Changing an Antibody Fv Against a DUF2249 Domain Protein, One Variant at a Time

The target was a DUF2249 domain-containing protein from Pseudomonadota. The binder was an antibody Fv, a heavy and a light variable domain, with each chain numbered sequentially from its first residue.

Target sequence: MEGSDEILVDARGLAAPEPLERVMDALDTLGPGQTIRLLLHREPFPLYELLAERGYAHATHEDVEGNYVILIRSSHDPTAPPARE

Starting design: VH: QVQLVQSGAEVKKPGASVKVSCRASGYTSLNSAISWVRQAPGQGLEWMGWIIPEIGYTDYSQKLQGRVTMTTDTSTNTVYMELRTLQSDDTAVYYCARELRKKEERGEYKYKEVWGQGTTVTVSS VL: DVVMTQSPLSLPVTLGQPASISCRSSQSLPQYYPHANLNWFQQGPGQSPRRLIYKVSNRDSGVPDRFSGSGSGTDFTLKISRVEAEDVGVYYCMQSEYSPFTFGGGTKVEIK

Here is the predicted structure of the unmutated complex.
């Protein structure tokens, strides 16, 4: 029901660079108040620098199955929680 | 409908550089990577790297790191591969390739990879 | 680098008969949801390469269903259920899990 507030990018198992390609496609459509939920099988360290350079913040956690879940939003979105180290 | 058109054949001397272009005709996403693969005469395929044109992000084969640079001109839908410090064993046909993907009704993706026609680079004294 | 080894190196085939090409990786390719990043390509005489199969068993769009792929771990297979004249050329496997991506040495398919 909250689909308009979140864009799911399930990139688990995709070969590089497709996960990044899909994130960039989603960023092109990201609107105010929206977040991207990115699912990956390994932590995408190179992505974090690219996001920061483009004005996006992220928060990463690992789910119970060992998948990485990365929440991405605009750094300048007043509804976004602060980025964590 | 999507085609990758590469620049023409090149003859170079050892120590020179070559810059091969790959222009996408037809509409494609700039977030879709262009890969480069080369094939020496009578040999198999060797992956060189890829670039995501919109952001300029690259990954290069370690063998070529330091000699290869891939760049983009998004205004012309063109990617360039530059190989420096050429030697005779860089003689090859150089191909660009791009994966096209289309999201289907149920969220599944369909994929098709398109290849350029190849650019022959000959390195001779 | 992950080394990809193909067999046979040369495969003479009879039109209308099945053909099978083997590819072995020097290290296991992890399976993610549910297939490894192992791909197959065909290159006809004088032509650019063409992808046939991605992620072990998925056909690229427009590839005939006589081509199928299978395998896991280190052992992968491409099958052609009924060889046609247009299938001549060199076939390559490629892993796209670990950079640098690496191709097998090729299998030349020709009509006998």

The heavy chain covered a helical stretch of the target running from E18 to D28. This surface is rich in acids (E18, E21, D25, D28), with R22 among them and L20 and M24 offering greasy patches. Heavy I52 and I55 lay against L20, W50 covered P17, and Y57 reached L20 and L50. In CDR-H3, R101 formed salt bridges with E21 and D25, while Y109 and Y111 met R22. The light chain sat over the loop from G13 to A16 and over H41 and R42, using Y32, N37, K55, E97 and F101.

Every gain, loss and neutral result below is a computed estimate, as are the structures; nothing was measured. Each variant was built on the current lead and compared with it.

Variant 1. Two CDR-H3 mutations were made together: heavy R101G and heavy Y111D. R101 paired with the target's E21 and D25, and Y111 hydrogen-bonded to E18 and R22 while resting on E18. The pair was predicted to be damaging, so the starting design remained the current lead. Neither new residue held a steady contact, and Y109 lost R22, although heavy K110 gained a salt bridge with E21. Removing a positive charge that faced acids probably contributed, but the two effects cannot be separated.

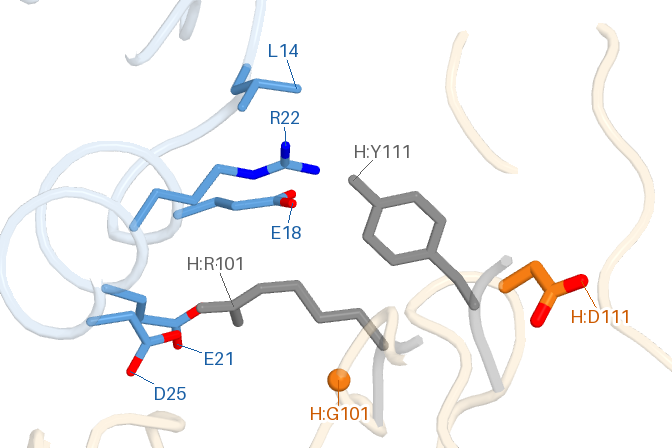
Heavy R101G and Y111D near target L14, E18, E21, R22 and D25, with old side chains gray, new ones orange and the target blue. Dashes in these pictures mark polar contacts in a single prediction; some don't hold up in repeat predictions, and the text doesn't count them.

Variant 2. Heavy S32N changed CDR-H1 at a position where the serine only brushed the target's E21. This single mutation was predicted to be advantageous and became the current lead. N32 itself still made only marginal contact with E21. The gains appeared elsewhere: heavy R101 added a salt bridge with E18, and light Y33 hydrogen-bonded to R12. The benefit therefore looked indirect, perhaps through a slightly better fit of the neighboring loops.

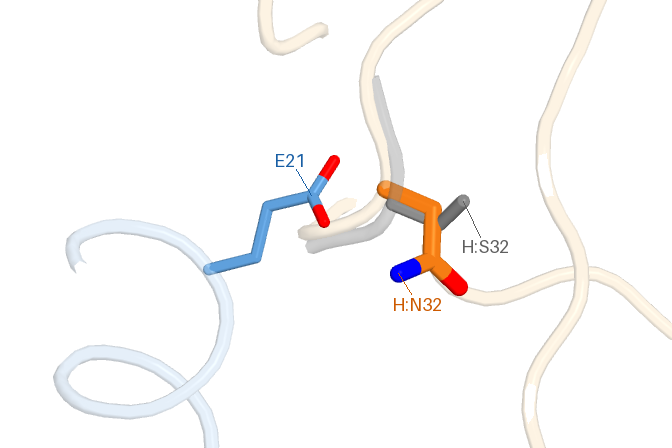
Heavy S32N beside target E21.

Variant 3. Heavy Y111W in CDR-H3 was combined with light F101L in CDR-L3. Y111 bonded to E18 and R22, and F101 rested on A16. Together they were predicted to be damaging, and the lead was kept. Neither W111 nor L101 held a steady contact, and heavy Y109 and light Y33 lost R22 and H41. Tryptophan is aromatic but lacks tyrosine's hydroxyl, which may be why it could not stand in for Y111.

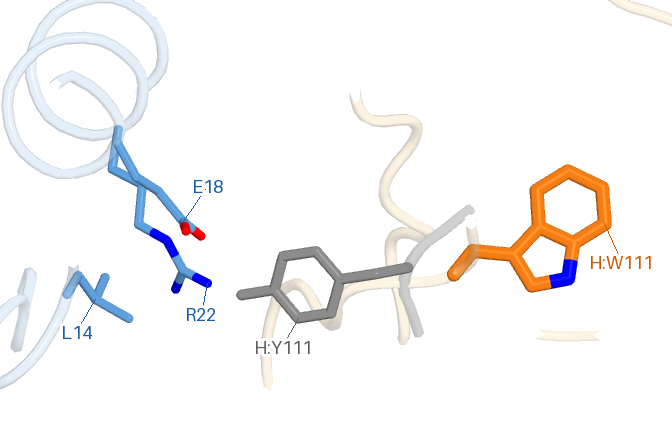
Heavy Y111W near target L14, E18 and R22.

Variant 4. Heavy K110E reversed a charge in CDR-H3, where the lysine had no steady contact with the target. Alone, it was predicted to be tolerated, with essentially no change, and it was not carried forward. E110 made no steady contact either, and light Y33 lost H41. The side chain was probably too far from the target for its charge to matter much.

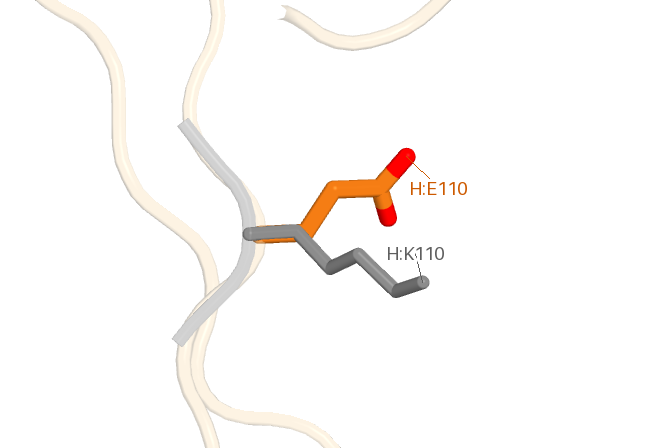
Heavy K110E, with no target residue close enough to be drawn.

Variant 5. Three mutations were combined: heavy S29E in CDR-H1, and light Y32L and N37F in CDR-L1. S29 came marginally near D25, Y32 lay against G13 and H41, and N37 touched A15 while its side chain bonded to the backbone of G13. The set was predicted to be strongly damaging, and the lead stood. L32 kept only H41; F37 covered G13, L14 and A15 but lost the hydrogen bond. Heavy N31 lost M24 and D28, and R101 lost D25. Adding a negative charge near the acidic helix may have hurt, though no single mutation can be blamed.

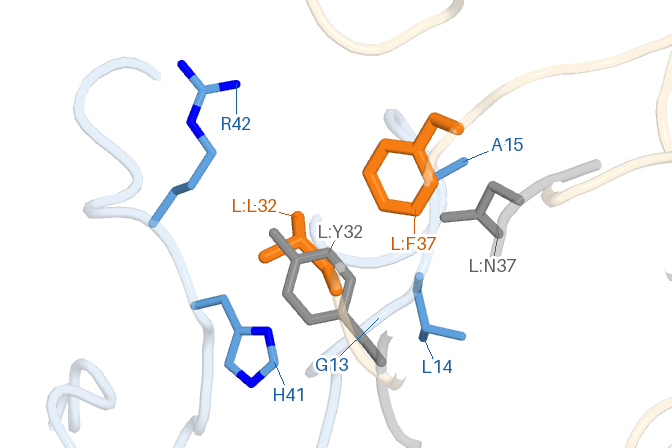
Light N37F and Y32L around target G13, L14, A15, H41 and R42.

Variant 6. Heavy E54D in CDR-H2 was paired with heavy Y109D in CDR-H3. E54 had no steady contact, while Y109 lay across R22. The pair was predicted to be damaging and was not carried forward. D109 did form a salt bridge with R22, and D54 came marginally near R54, but heavy R101 lost its salt bridge with E21 and its packing against E18. One new charge pair apparently did not repay those losses.

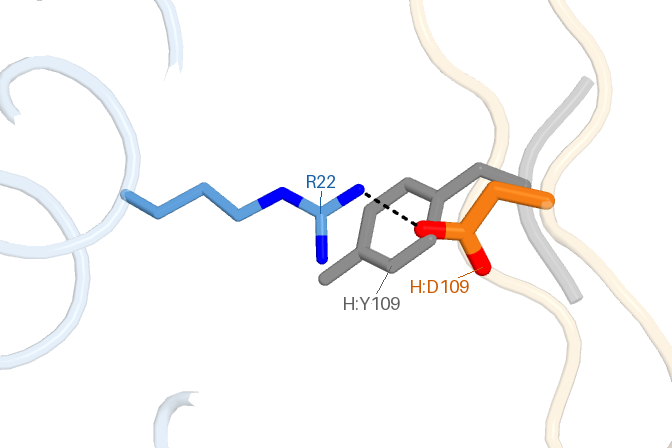
Heavy Y109D facing target R22.

Variant 7. Heavy N31D in CDR-H1 joined heavy R101K in CDR-H3. In the lead, N31 lay against M24 and bonded to D25 and D28, while R101 formed salt bridges with E18, E21 and D25. The pair was predicted to be strongly damaging, leaving the lead in place. D31 now put like charge beside D25, and K101 kept only the salt bridge with E21, along with contact to E18. Repulsion between acids is a likely contributor, but lysine's share remains unknown.

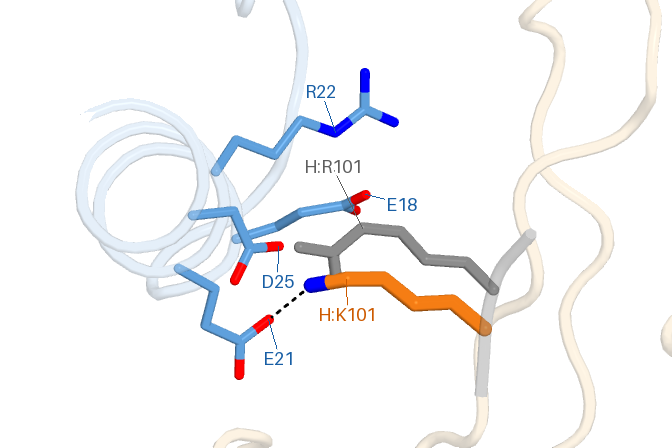
Heavy R101K near target E18, E21, R22 and D25.

Variant 8. Heavy Y57V in CDR-H2, heavy Y109D in CDR-H3 and light N37W in CDR-L1 were tried together. Y57 touched L20 and L50, Y109 covered R22, and N37 held G13 and A15. The trio was predicted to be strongly damaging, and the lead did not change. V57 kept L20 only, D109 again formed a salt bridge with R22, and W37 kept its bond to the backbone of G13 while adding L14. Heavy R101 again lost E21, and light K55 lost G13. Weaker charge pairing by R101 may explain part of the drop.

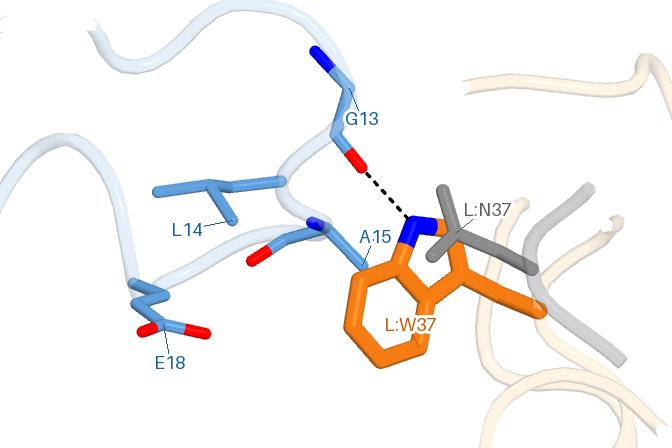
Light N37W near target G13, L14, A15 and E18.

Variant 9. Heavy I55D in CDR-H2 was made with light F101G in CDR-L3. I55 nestled among L20, M24, L50 and R54, and F101 rested on A16. The pair was predicted to be strongly damaging, so the lead stayed. The model no longer settled on a reliable arrangement, so new contacts cannot be read. A charged side chain is a poor replacement for a greasy one facing L20 and M24, which probably contributed.

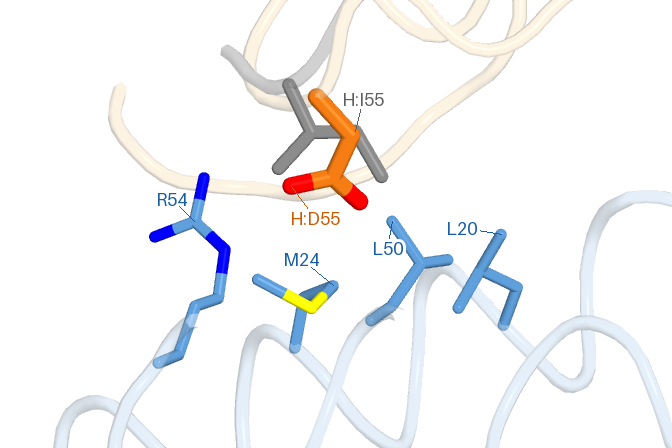
Heavy I55D, laid onto the earlier design's pose, near target L20, M24, L50 and R54.

Variant 10. Heavy Y57N in CDR-H2, heavy R106S in CDR-H3 and light S96D in CDR-L3 were introduced together. Y57 touched L20 and L50, R106 had no steady contact, and S96 only grazed A15. The trio was predicted to be advantageous and became the current lead. N57 kept L20 but lost L50, S106 touched nothing steadily, and D96 lay more firmly against A15. Light Y33 lost R12 and H41. These contacts do not explain the gain, nor show which mutation supplied it.

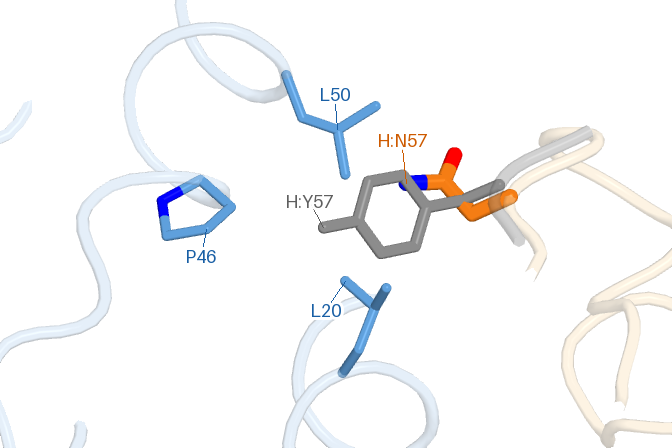
Heavy Y57N near target L20, P46 and L50.

Variant 11. Heavy S29T in CDR-H1 accompanied light F101Y in CDR-L3. S29 was marginally near D25, and F101 now made only slight contact with A16. Together they were predicted to be damaging and were dropped. T29 behaved like the serine, while Y101 gained a hydrogen bond to the backbone of A16. The contacts do not account for the decline; an added hydrogen bond is no guarantee of a better interface.

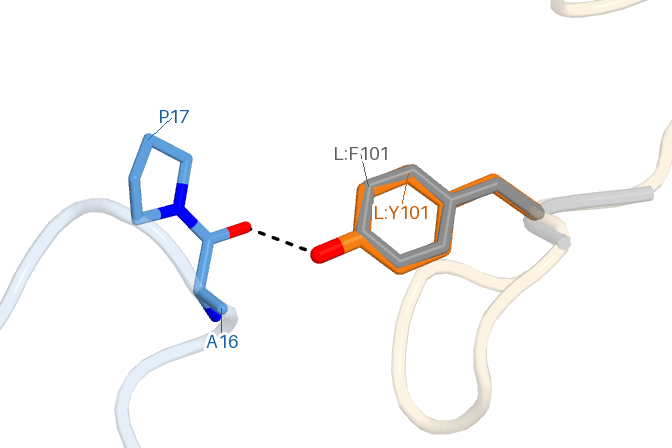
Light F101Y near target A16 and P17.

Variant 12. Heavy R101P in CDR-H3, light Y32W in CDR-L1 and light F101I in CDR-L3 were combined. R101 paired with E18, E21 and D25, Y32 covered G13 and H41, and F101 lightly met A16. The set was predicted to be strongly damaging, and the lead was retained. Again the modelled complex was too uncertain for contacts to be read. Proline carries no charge to offer the acids, a plausible part of the loss.

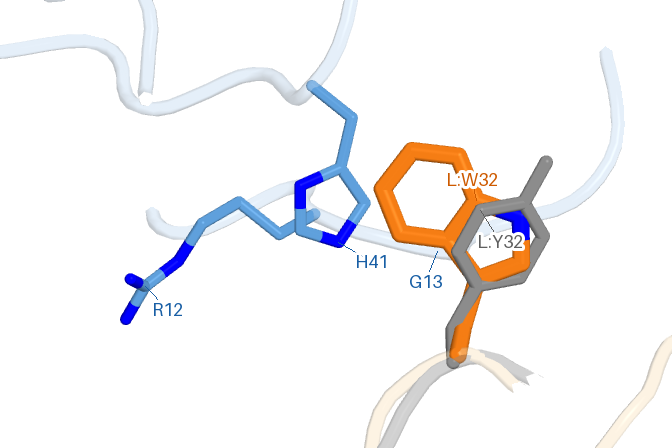
Light Y32W, laid onto the earlier design's pose, near target R12, G13 and H41.

Variant 13. Heavy E54S in CDR-H2 was paired with heavy E99R in CDR-H3. E54 came marginally near R54, whereas E99 placed a negative charge close to E18 and E21. The pair was predicted to be advantageous and became the current lead. S54 had no steady contact and R99 only grazed A15, but heavy N32 now hydrogen-bonded to E21, while N57 lost L20. Relief of repulsion at position 99 is the likeliest reason, though E54S was not tested apart.

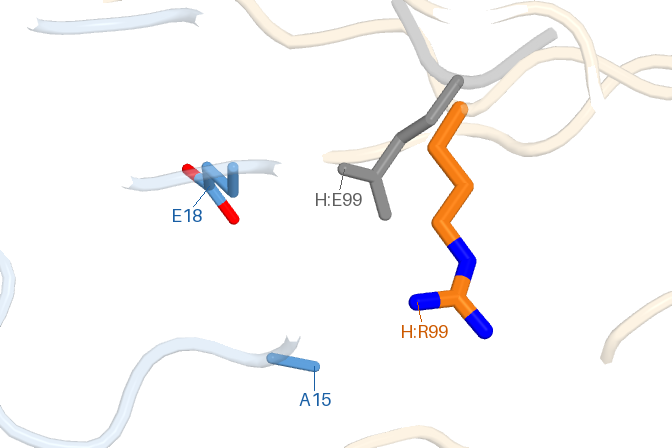
Heavy E99R near target A15 and E18.

Variant 14. Heavy N31D in CDR-H1 returned, this time with heavy Y111T in CDR-H3. N31 touched M24 and bonded to D25 and D28; Y111 bonded to E18 and R22. The pair was predicted to be strongly damaging, and the lead held. D31 faced D25 and D28 with like charge, and T111 had no steady contact, though N57 regained L20. Acid facing acid probably hurt here too.

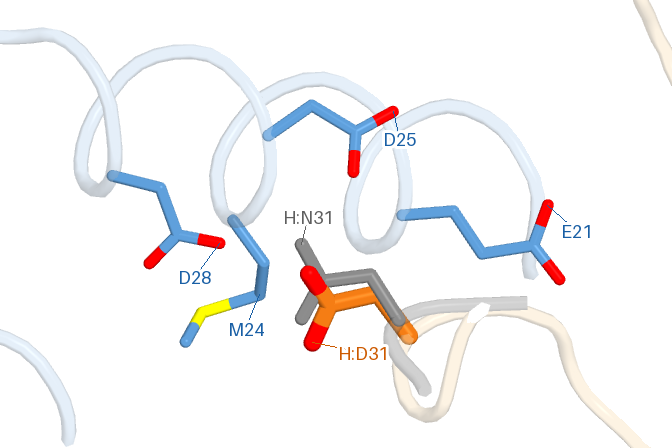
Heavy N31D near target E21, M24, D25 and D28.

Variant 15. Heavy N32H altered CDR-H1 where the asparagine bonded to E21. Alone, it was predicted to be tolerated, with no clear change, and the lead was kept. H32 lay against E21 and hydrogen-bonded to D25 instead. Exchanging one polar contact with an acid for another may explain the even result.

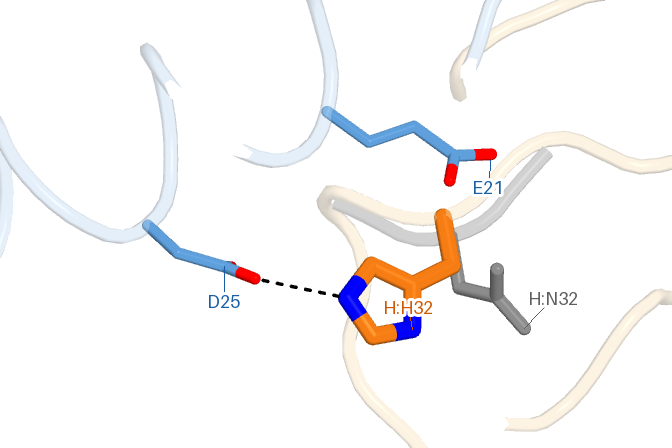
Heavy N32H near target E21 and D25.

The best design overall was variant 13, carrying heavy S32N, E54S, Y57N, E99R and R106S and light S96D. It was predicted to be far better than the starting design.

Final design: VH: QVQLVQSGAEVKKPGASVKVSCRASGYTSLNNAISWVRQAPGQGLEWMGWIIPSIGNTDYSQKLQGRVTMTTDTSTNTVYMELRTLQSDDTAVYYCARRLRKKEESGEYKYKEVWGQGTTVTVSS VL: DVVMTQSPLSLPVTLGQPASISCRSSQSLPQYYPHANLNWFQQGPGQSPRRLIYKVSNRDSGVPDRFSGSGSGTDFTLKISRVEAEDVGVYYCMQDEYSPFTFGGGTKVEIK

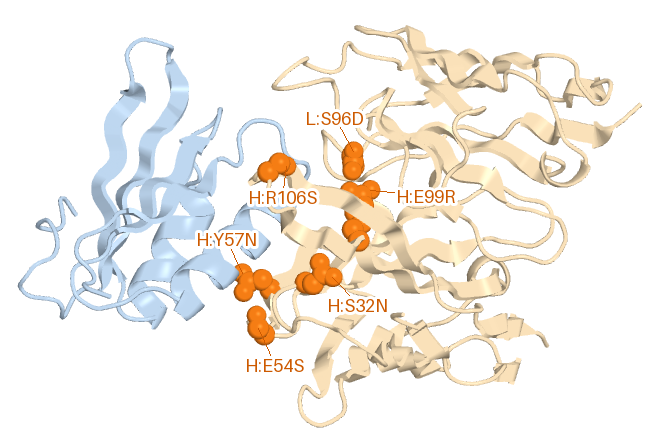
The whole final complex, with the target pale blue, the binder pale orange and the changed side chains as orange spheres.

What this target wants from a binder

The predictions favored a heavy chain that answers the acidic helix with positive or neutral polar side chains. Arginine at heavy 101 met E18, E21 and D25, and every variant that replaced it fell, though always alongside other mutations. Heavy 31 favored neutral asparagine; aspartate there accompanied two large losses. Heavy 32 suited asparagine, with histidine about equal. At heavy 99, arginine looked preferable to glutamate.

Tyrosine was favored at heavy 111 and 109, near R22, and a greasy side chain at heavy 55, against L20 and M24. Heavy 57 did not need its aromatic ring, since asparagine appeared in an improved design. On the light chain, Y32, N37 and F101 were best left alone, although their replacements were never tested singly. Above all, the predictions advised against placing new acids beside E18, E21, D25 and D28, and against trading R101's charge pairs for a single new contact elsewhere.